# Minibinder variants against the phosphatase KdsC

The target is bacterial 3-deoxy-D-manno-octulosonate 8-phosphate phosphatase, KdsC.

Target sequence: MVHLPNSIKEKARDIKLVVFDVDGVLTDGTLSYSESGEEVKHFNVKDGVGIKLLNTYDIVTAVISAKDSAPLRKRIADLDIPHFYPACKDKWEKLSELMNELWVEPNEVCYVGDDVIDLKVMKRIGLSITPADGFWLVKEHSDLITDAAGGKGVAREVADIVLGSRMPLEEAYIKAMLPEFEKTINI

Starting binder: MSFKEEYQLALEALEKGDRKLLEETMNKYFIPASLVLGHYKRKAMEAKSEEEFFMILEKVKKYGPPEWKEEVDKYYKEVKEAGKLPFQ

In silico complex, binder last:
Amino acid sequence: MVHLPNSIKEKARDIKLVVFDVDGVLTDGTLSYSESGEEVKHFNVKDGVGIKLLNTYDIVTAVISAKDSAPLRKRIADLDIPHFYPACKDKWEKLSELMNELWVEPNEVCYVGDDVIDLKVMKRIGLSITPADGFWLVKEHSDLITDAAGGKGVAREVADIVLGSRMPLEEAYIKAMLPEFEKTINI
Amino acid sequence: MSFKEEYQLALEALEKGDRKLLEETMNKYFIPASLVLGHYKRKAMEAKSEEEFFMILEKVKKYGPPEWKEEVDKYYKEVKEAGKLPFQ
Repeated sequence: MVHLPNSIKEKARDIKLVVFDVDGVLTDGTLSYSESGEEVKHFNVKDGVGIKLLNTYDIVTAVISAKDSAPLRKRIADLDIPHFYPACKDKWEKLSELMNELWVEPNEVCYVGDDVIDLKVMKRIGLSITPADGFWLVKEHSDLITDAAGGKGVAREVADIVLGSRMPLEEAYIKAMLPEFEKTINI
Repeated sequence: MSFKEEYQLALEALEKGDRKLLEETMNKYFIPASLVLGHYKRKAMEAKSEEEFFMILEKVKKYGPPEWKEEVDKYYKEVKEAGKLPFQ
């Protein structure tokens, strides 16, 4: 993060909306199935602080997922992510609708994805990011590759990139030290 | 060509009143109607007068695909009812 090219820092400064895929980004891509379907997902607590901090600095967060499950719904609710679109069949169309709702342009959107289903979106928004273990073709078309692998703090690292483009990171994290942040945190 | 450039081509086609080029460009580069409409809604909300506001909306209704007329009228009603018009 510390040594981003100036062109990438400029893109990151323009971001008003950060959108996350789930599987392979907020998770390591593992699906834990039983006869009842997917009942467990493994999320990383580091991402919760990152997402809450983005929201604290008025950067909107959203999740668009091709899947829907009870643990996913619970995690998103716990994080108070205001824009959640499970079982999404056309991520680009859904994101275009969200951009219209939020009054943001494509160059003001950061999208974090890991697989080919994400490429249509990632080629059309301002800042594209993929995890360290993202699919090779997605890496070739991404502006940035995180040091973290999926499920290992990717959203935390994305928060660092976006906020760090605007201010020293220690200053950004001062708000996470405040009592009001601790009272609203459910990571 | 970057998506930013492709998107700008669609906006320019609408500004020229070239509906065929607009629709061809939107289809070719996967530019959803919601994105183009959103751009003009934002421009209308930046209008500094009633005249400018309606001129922007009428341009979209005139030069955009016919099905956009209903969406623009719906947008106007929503903004008006919410008390959010950029002019009195």

All structures here are computer models, and every effect on binding is predicted from them rather than measured.

Round 1. F30D replaces a binder loop phenylalanine that lies against the target's Lys120 and Arg124 and makes a backbone hydrogen bond to its Trp92. Relative to the starting design, our first reference, the predicted interaction is neither stronger nor weaker. Asp30 keeps that bond, adding a backbone bond to Arg124 and a salt bridge with Lys120. The polar gains probably just offset the lost ring, and the reference stays.

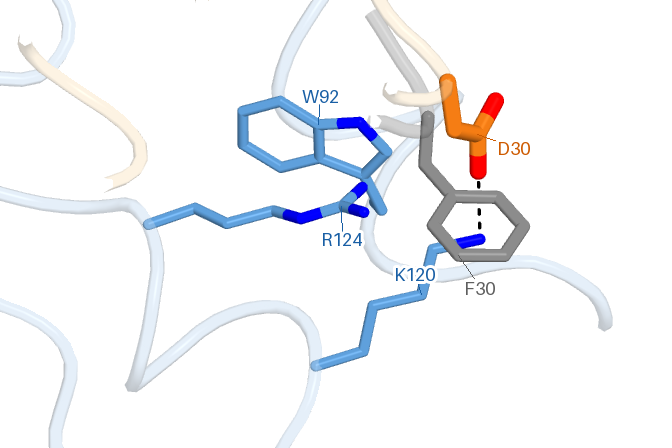
F30D beside Trp92, Lys120 and Arg124, with the old side chain gray, the new one orange and target residues blue. Here and below, any dashes link polar atoms that lie close in one sampled model; a bond that most other predictions lack is treated as absent in the text.

Round 2. F30D/Y75F repeats that mutation and removes the hydroxyl from the binder's Tyr75, which rests on target Trp103 from helix 5. The binder is now predicted to bind more readily, and becomes the reference. Asp30 behaves as before and Phe75 still meets Trp103. Since F30D alone is neutral, Y75F makes the difference in this background, perhaps because a less polar ring suits the indole.

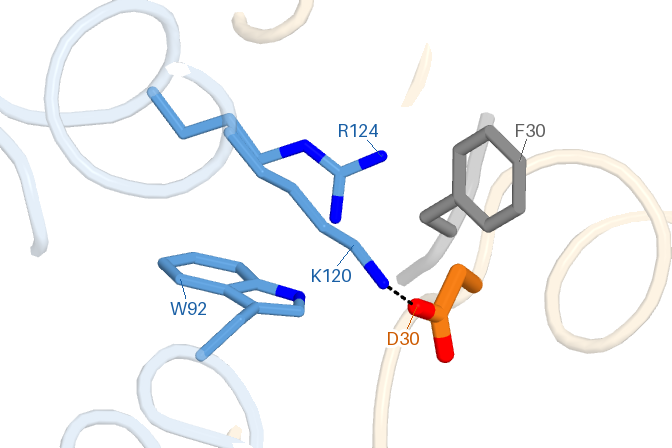
F30D with target Trp92, Lys120 and Arg124.

Round 3. Y29F/S34L/H39K alters helix 2, where Tyr29 makes a backbone hydrogen bond to target Arg124, and helix 3, where Ser34 touches target Glu97 and Asn100 and His39 hydrogen-bonds to target Glu105. Predicted binding moves upward, and all three mutations carry forward. Phe29 and Leu34 keep their predecessors' partners, while Lys39 hardly reaches Glu105. The contacts do not explain the gain, and no single mutation can claim it.

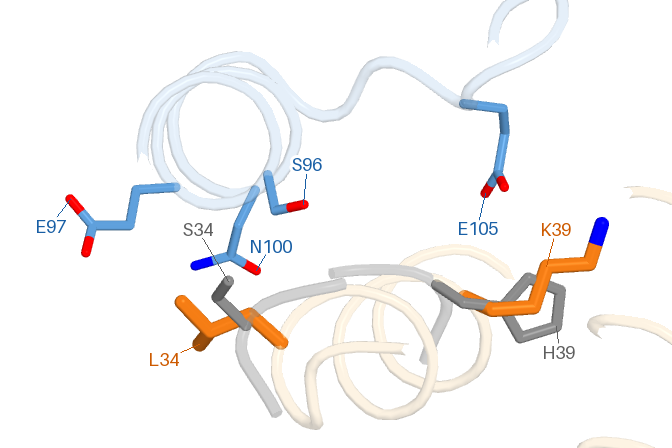
S34L and H39K with target Ser96, Glu97, Asn100 and Glu105.

Round 4. L35N/F75I changes Leu35 in helix 3, nestled among the target's Trp92, Ser96, Met99 and Pro106, along with the ring facing target Trp103. The reference is expected to remain much the better binder. The variant cannot be placed reliably on the target. A polar amide in that largely hydrophobic patch is a plausible cause, though losing Phe75 may contribute.

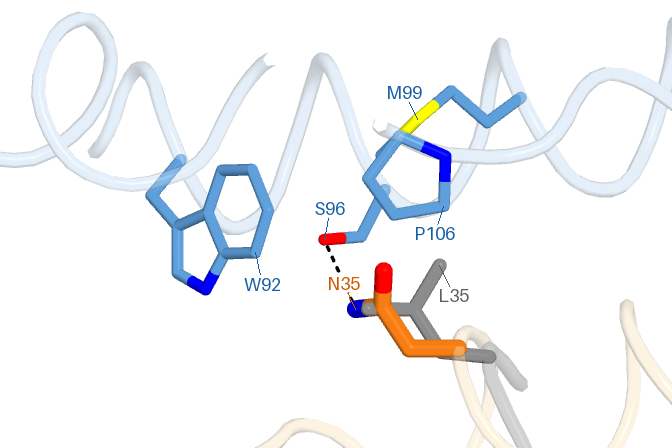
L35N with target Trp92, Ser96, Met99 and Pro106.

Round 5. F3L/L34M/L35F exchanges both of those helix 3 leucines and Phe3 in helix 1, which leans on target Trp92 and Arg124. The prediction is a far less potent binder, with no dependable bound arrangement. All three positions stay hydrophobic, which suggests that shape matters too, but their effects cannot be separated.

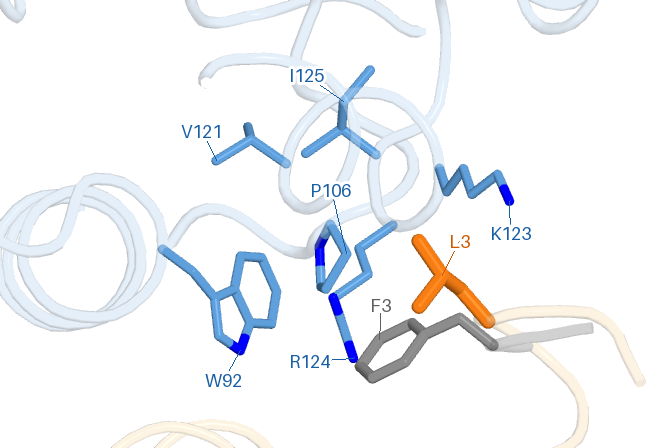
F3L overlaid on the earlier design's pose, with target Trp92, Pro106, Val121, Lys123, Arg124 and Ile125.

Round 6. P32I replaces the binder loop proline that sits against target Trp92 and Ser96. The modelled interaction becomes much weaker than the reference's, and no convincing complex emerges. Proline restricts the backbone, so it may hold this loop in a shape that fits Trp92.

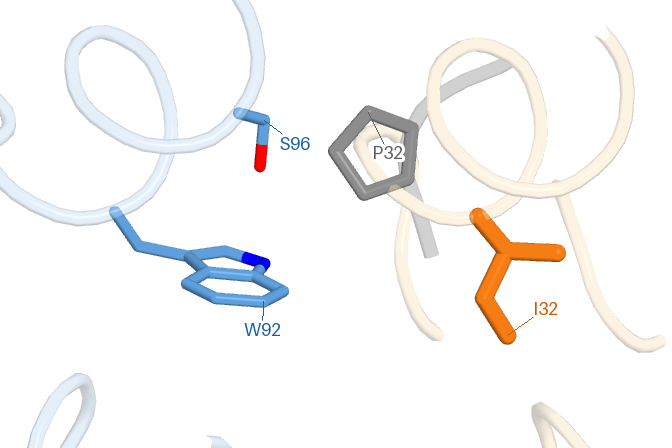
P32I overlaid on the earlier design's pose, with target Trp92 and Ser96.

Round 7. F29K puts a positive charge on the helix 2 residue that has a backbone bond to target Arg124. The binder is now expected to bind less readily. Lys29 finds no lasting partner, and neighbouring Asp30 loses its bond to target Trp92. Repulsion from the target's Lys120 and Arg124 could be unsettling this stretch.

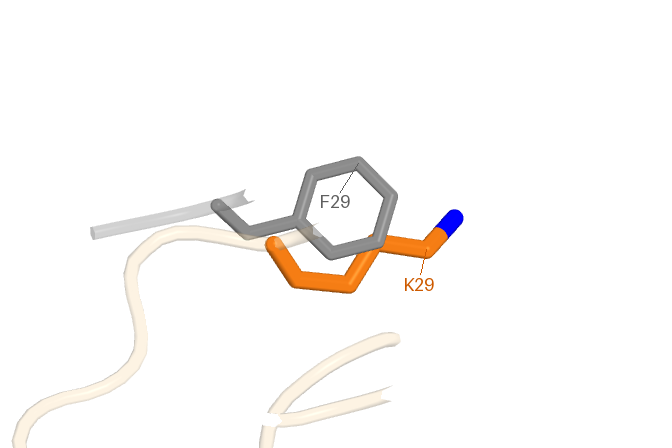
F29K, with no target residue near enough to draw.

Round 8. D30A removes the loop carboxylate paired with target Lys120. Computed binding goes down. Ala30 only grazes target Trp92 and Arg124, and the binder's Phe29 loses its backbone bond. Alanine presumably falls short because it offers neither aspartate's charge nor phenylalanine's broad surface.

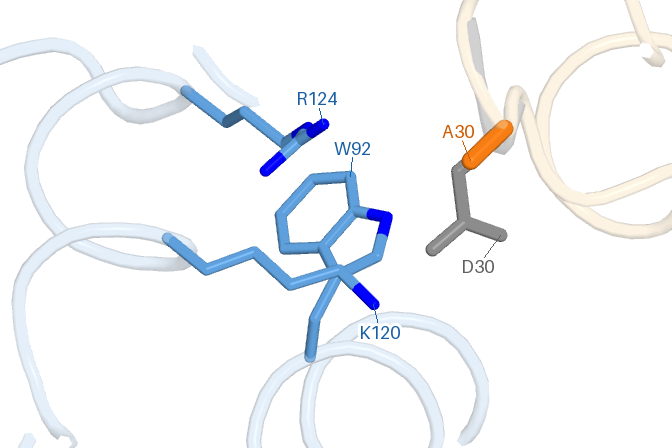
D30A with target Trp92, Lys120 and Arg124.

Round 9. D30Q swaps the same salt-bridging aspartate for a longer, neutral amide. The reference is predicted to stay the better binder. Gln30 retains the backbone bond to target Trp92 and hydrogen-bonds to Lys120, but that apparently cannot replace the charge pair.

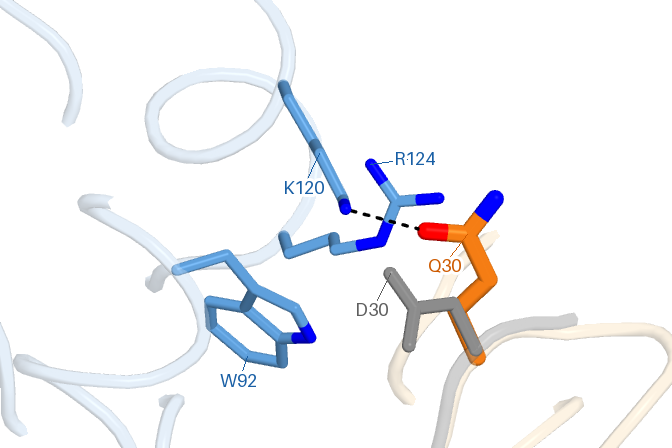
D30Q with target Trp92, Lys120 and Arg124.

Round 10. F3I puts a branched aliphatic side chain in place of the ring against target Trp92 and Arg124. This is expected to make the binder far less potent. Ile3 touches target Pro106, Arg124 and Ile125 but leaves Trp92, and the binder's Phe75 parts from target Trp103. The ring at position 3 may therefore help seat the whole binder.

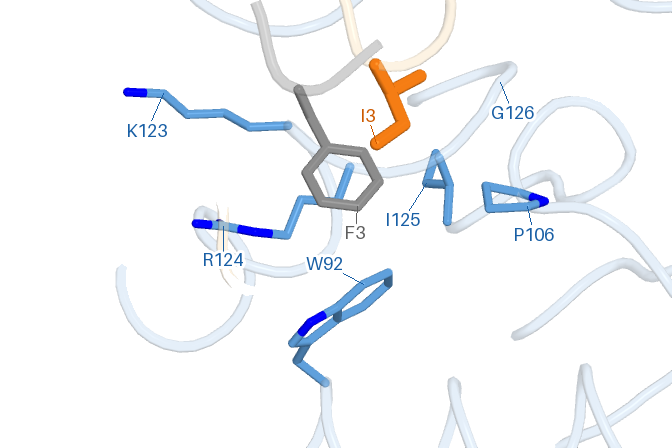
F3I with target Trp92, Pro106, Lys123, Arg124, Ile125 and Gly126.

Round 11. K4E/L34G/K39H changes a helix 1 lysine with no regular partner, the leucine against target Glu97 and Asn100, and the lysine skimming target Glu105. The computed interaction is weaker than the reference's. His39 hydrogen-bonds to Glu105, Glu4 makes no stable contact, and Gly34 scarcely meets Asn100. Glycine could cost both packing and helix stability, although it is not tested alone.

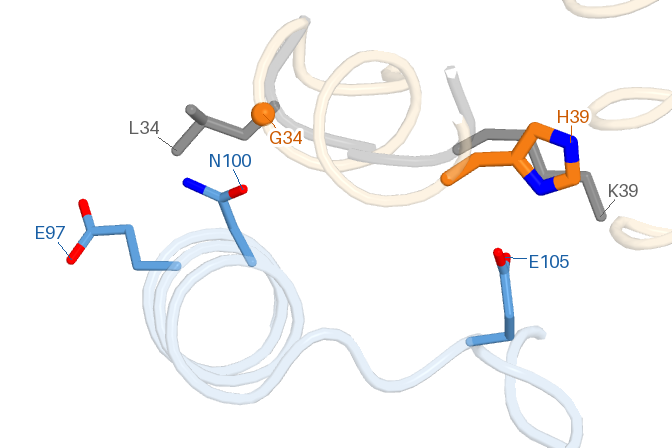
L34G and K39H with target Glu97, Asn100 and Glu105.

Round 12. D30S/L34T/G38Y alters the salt-bridging aspartate, Leu34 again, and Gly38 in helix 3, which just brushes target Asn100. The variant is predicted to bind much less readily. Tyr38 spreads over target Asn100, Trp103, Val104 and Glu105, but Ser30 lacks the salt bridge and Thr34 makes only glancing contact. Those losses may outweigh the new surface, or the tyrosine may itself crowd the interface.

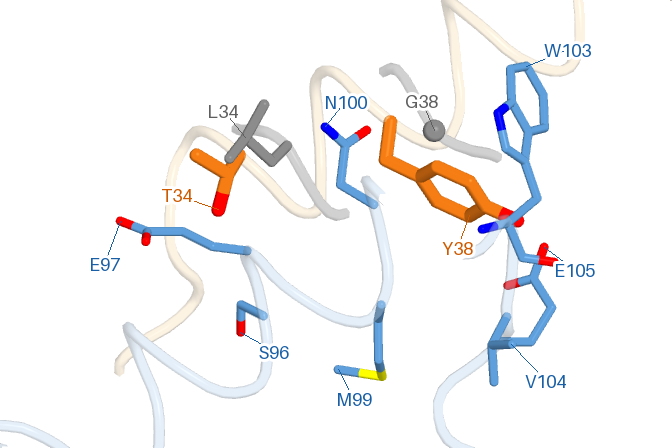
G38Y and L34T with target Ser96, Glu97, Met99, Asn100, Trp103, Val104 and Glu105.

Round 13. Y7F/L34R/K41Y changes Tyr7 in helix 1, lightly touching target Glu105, together with Leu34 and the helix 3 lysine lying on target Trp103. Predicted binding falls. Arg34 forms salt bridges with target Glu93 and Glu97, yet Tyr41 barely reaches Trp103 and Phe7 has no persistent contact. The new charge pairs seem unable to make up for what the combination loses.

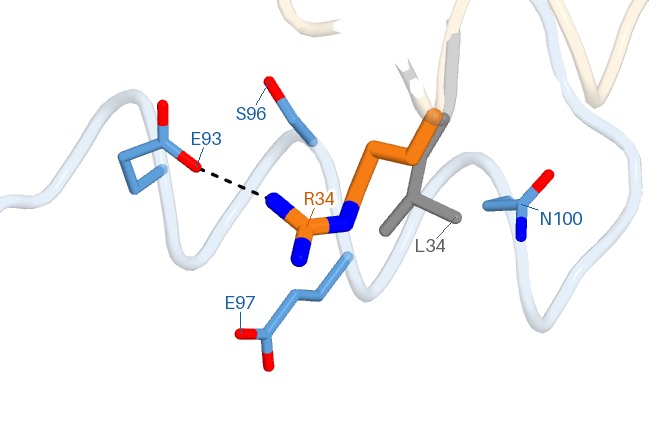
L34R with target Glu93, Ser96, Glu97 and Asn100.

Round 14. R42M replaces a helix 3 arginine that contacts target Trp103 and pairs with Glu105 and Glu108, but also sits near the target's like-charged Lys16. The variant is expected to match the reference, and is not kept. Met42 lies along target Trp103, Val104 and Glu105, so packing and relief from repulsion may balance the lost salt bridges.

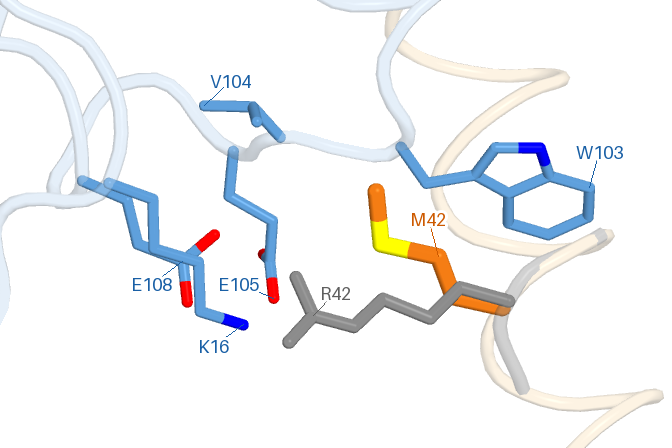
R42M with target Lys16, Trp103, Val104, Glu105 and Glu108.

Round 15. F29Q puts a neutral amide on the residue with a backbone bond to target Arg124. Predicted potency is about equal, and the reference stands. Gln29 preserves the bond that lysine lost, suggesting that this backbone contact matters more than an aromatic ring.

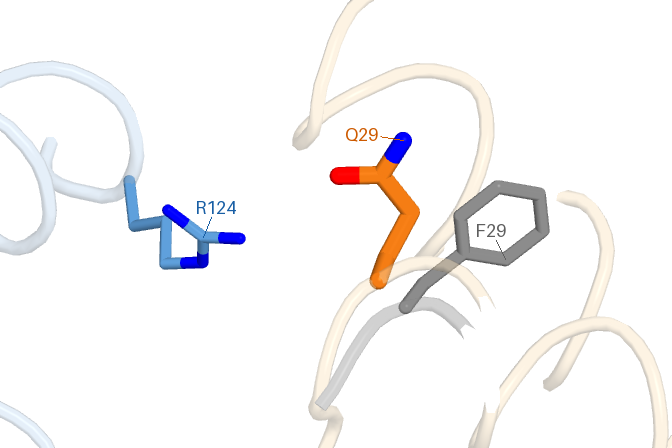
F29Q with target Arg124.

Round 16. K39H, on its own, restores the starting histidine where lysine only skims target Glu105. The predicted interaction becomes much stronger, making this the reference. His39 rests against Glu105 and hydrogen-bonds to it, while binder Arg42 gives up its salt bridge there. The binder's Asp30 and Lys41 gain hydrogen bonds to target Arg124 and Asn100, respectively. A compact ring probably fits here better than a flexible charge, and the accompanying mutations likely masked this in rounds 3 and 11.

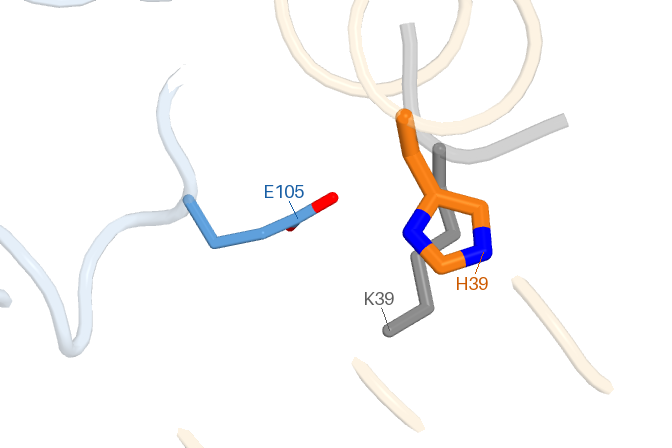
K39H with target Glu105.

Round 17. L34A trims the helix 3 leucine touching target Glu97 and Asn100. The binder is predicted to bind more readily, and the mutation is kept. Ala34 still reaches both residues. The contacts offer no clear explanation, but alanine favors a helix and may fit with less crowding.

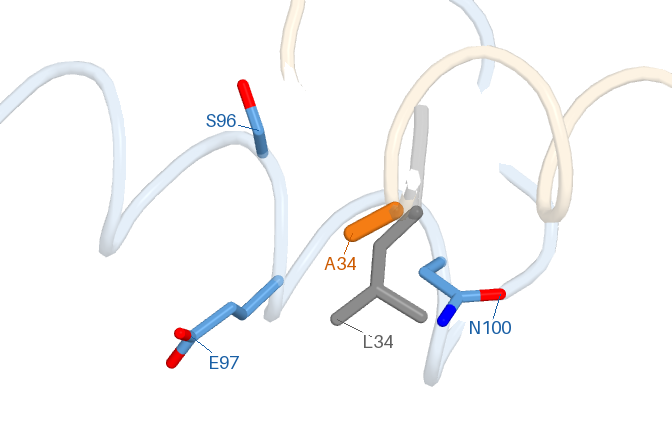
L34A with target Ser96, Glu97 and Asn100.

Round 18. D30R reverses the charge of the loop residue paired with target Lys120 and backbone-bonded to Trp92 and Arg124. Computed binding drops steeply, and the model gives no trustworthy placement. The likely cause is a long, positive side chain facing an already basic patch.

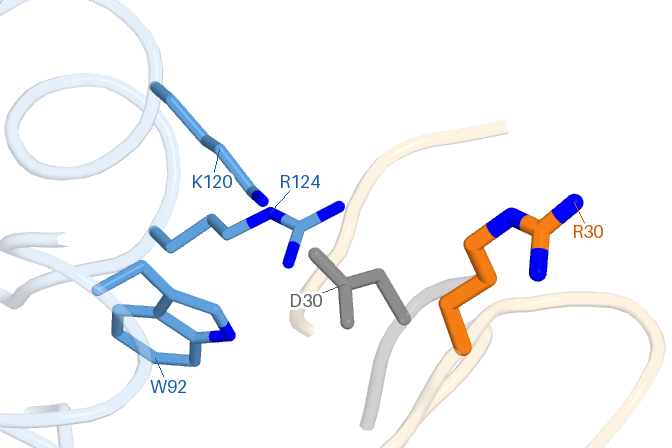
D30R with target Trp92, Lys120 and Arg124.

The best design is that of round 17, which differs from the start by Y29F/F30D/S34A/Y75F. It is predicted to bind far better than the start, with a confidently modelled interface.

Final binder: MSFKEEYQLALEALEKGDRKLLEETMNKFDIPAALVLGHYKRKAMEAKSEEEFFMILEKVKKYGPPEWKEEVDKFYKEVKEAGKLPFQ

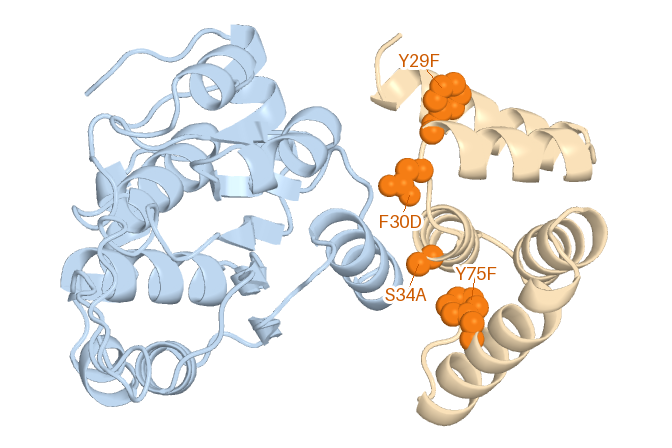
The final complex, with the target pale blue, the binder pale orange and side chains that differ from the start as orange spheres.

The predictions favor a closely fitted hydrophobic group around target Trp92, made of the binder's Phe3, Pro32 and Leu35. Every variant that alters this group fares much worse, even with hydrophobic replacements, although Leu35 is never changed alone. Target Trp103 is covered by the binder's Lys41, Arg42, Met45, Phe75 and Val79, with phenylalanine preferred to tyrosine at 75 and methionine tolerated at 42.

Among the polar contacts, the models favor histidine over lysine at binder position 39, facing target Glu105. At 30, facing target Lys120, they favor aspartate over alanine or glutamine, though phenylalanine does as well in the starting background. Alanine is preferred to leucine at 34, and 29 accepts phenylalanine or glutamine. The predictions argue against positive charge at 29 or 30, and against assuming that a larger side chain with more contacts will bind better.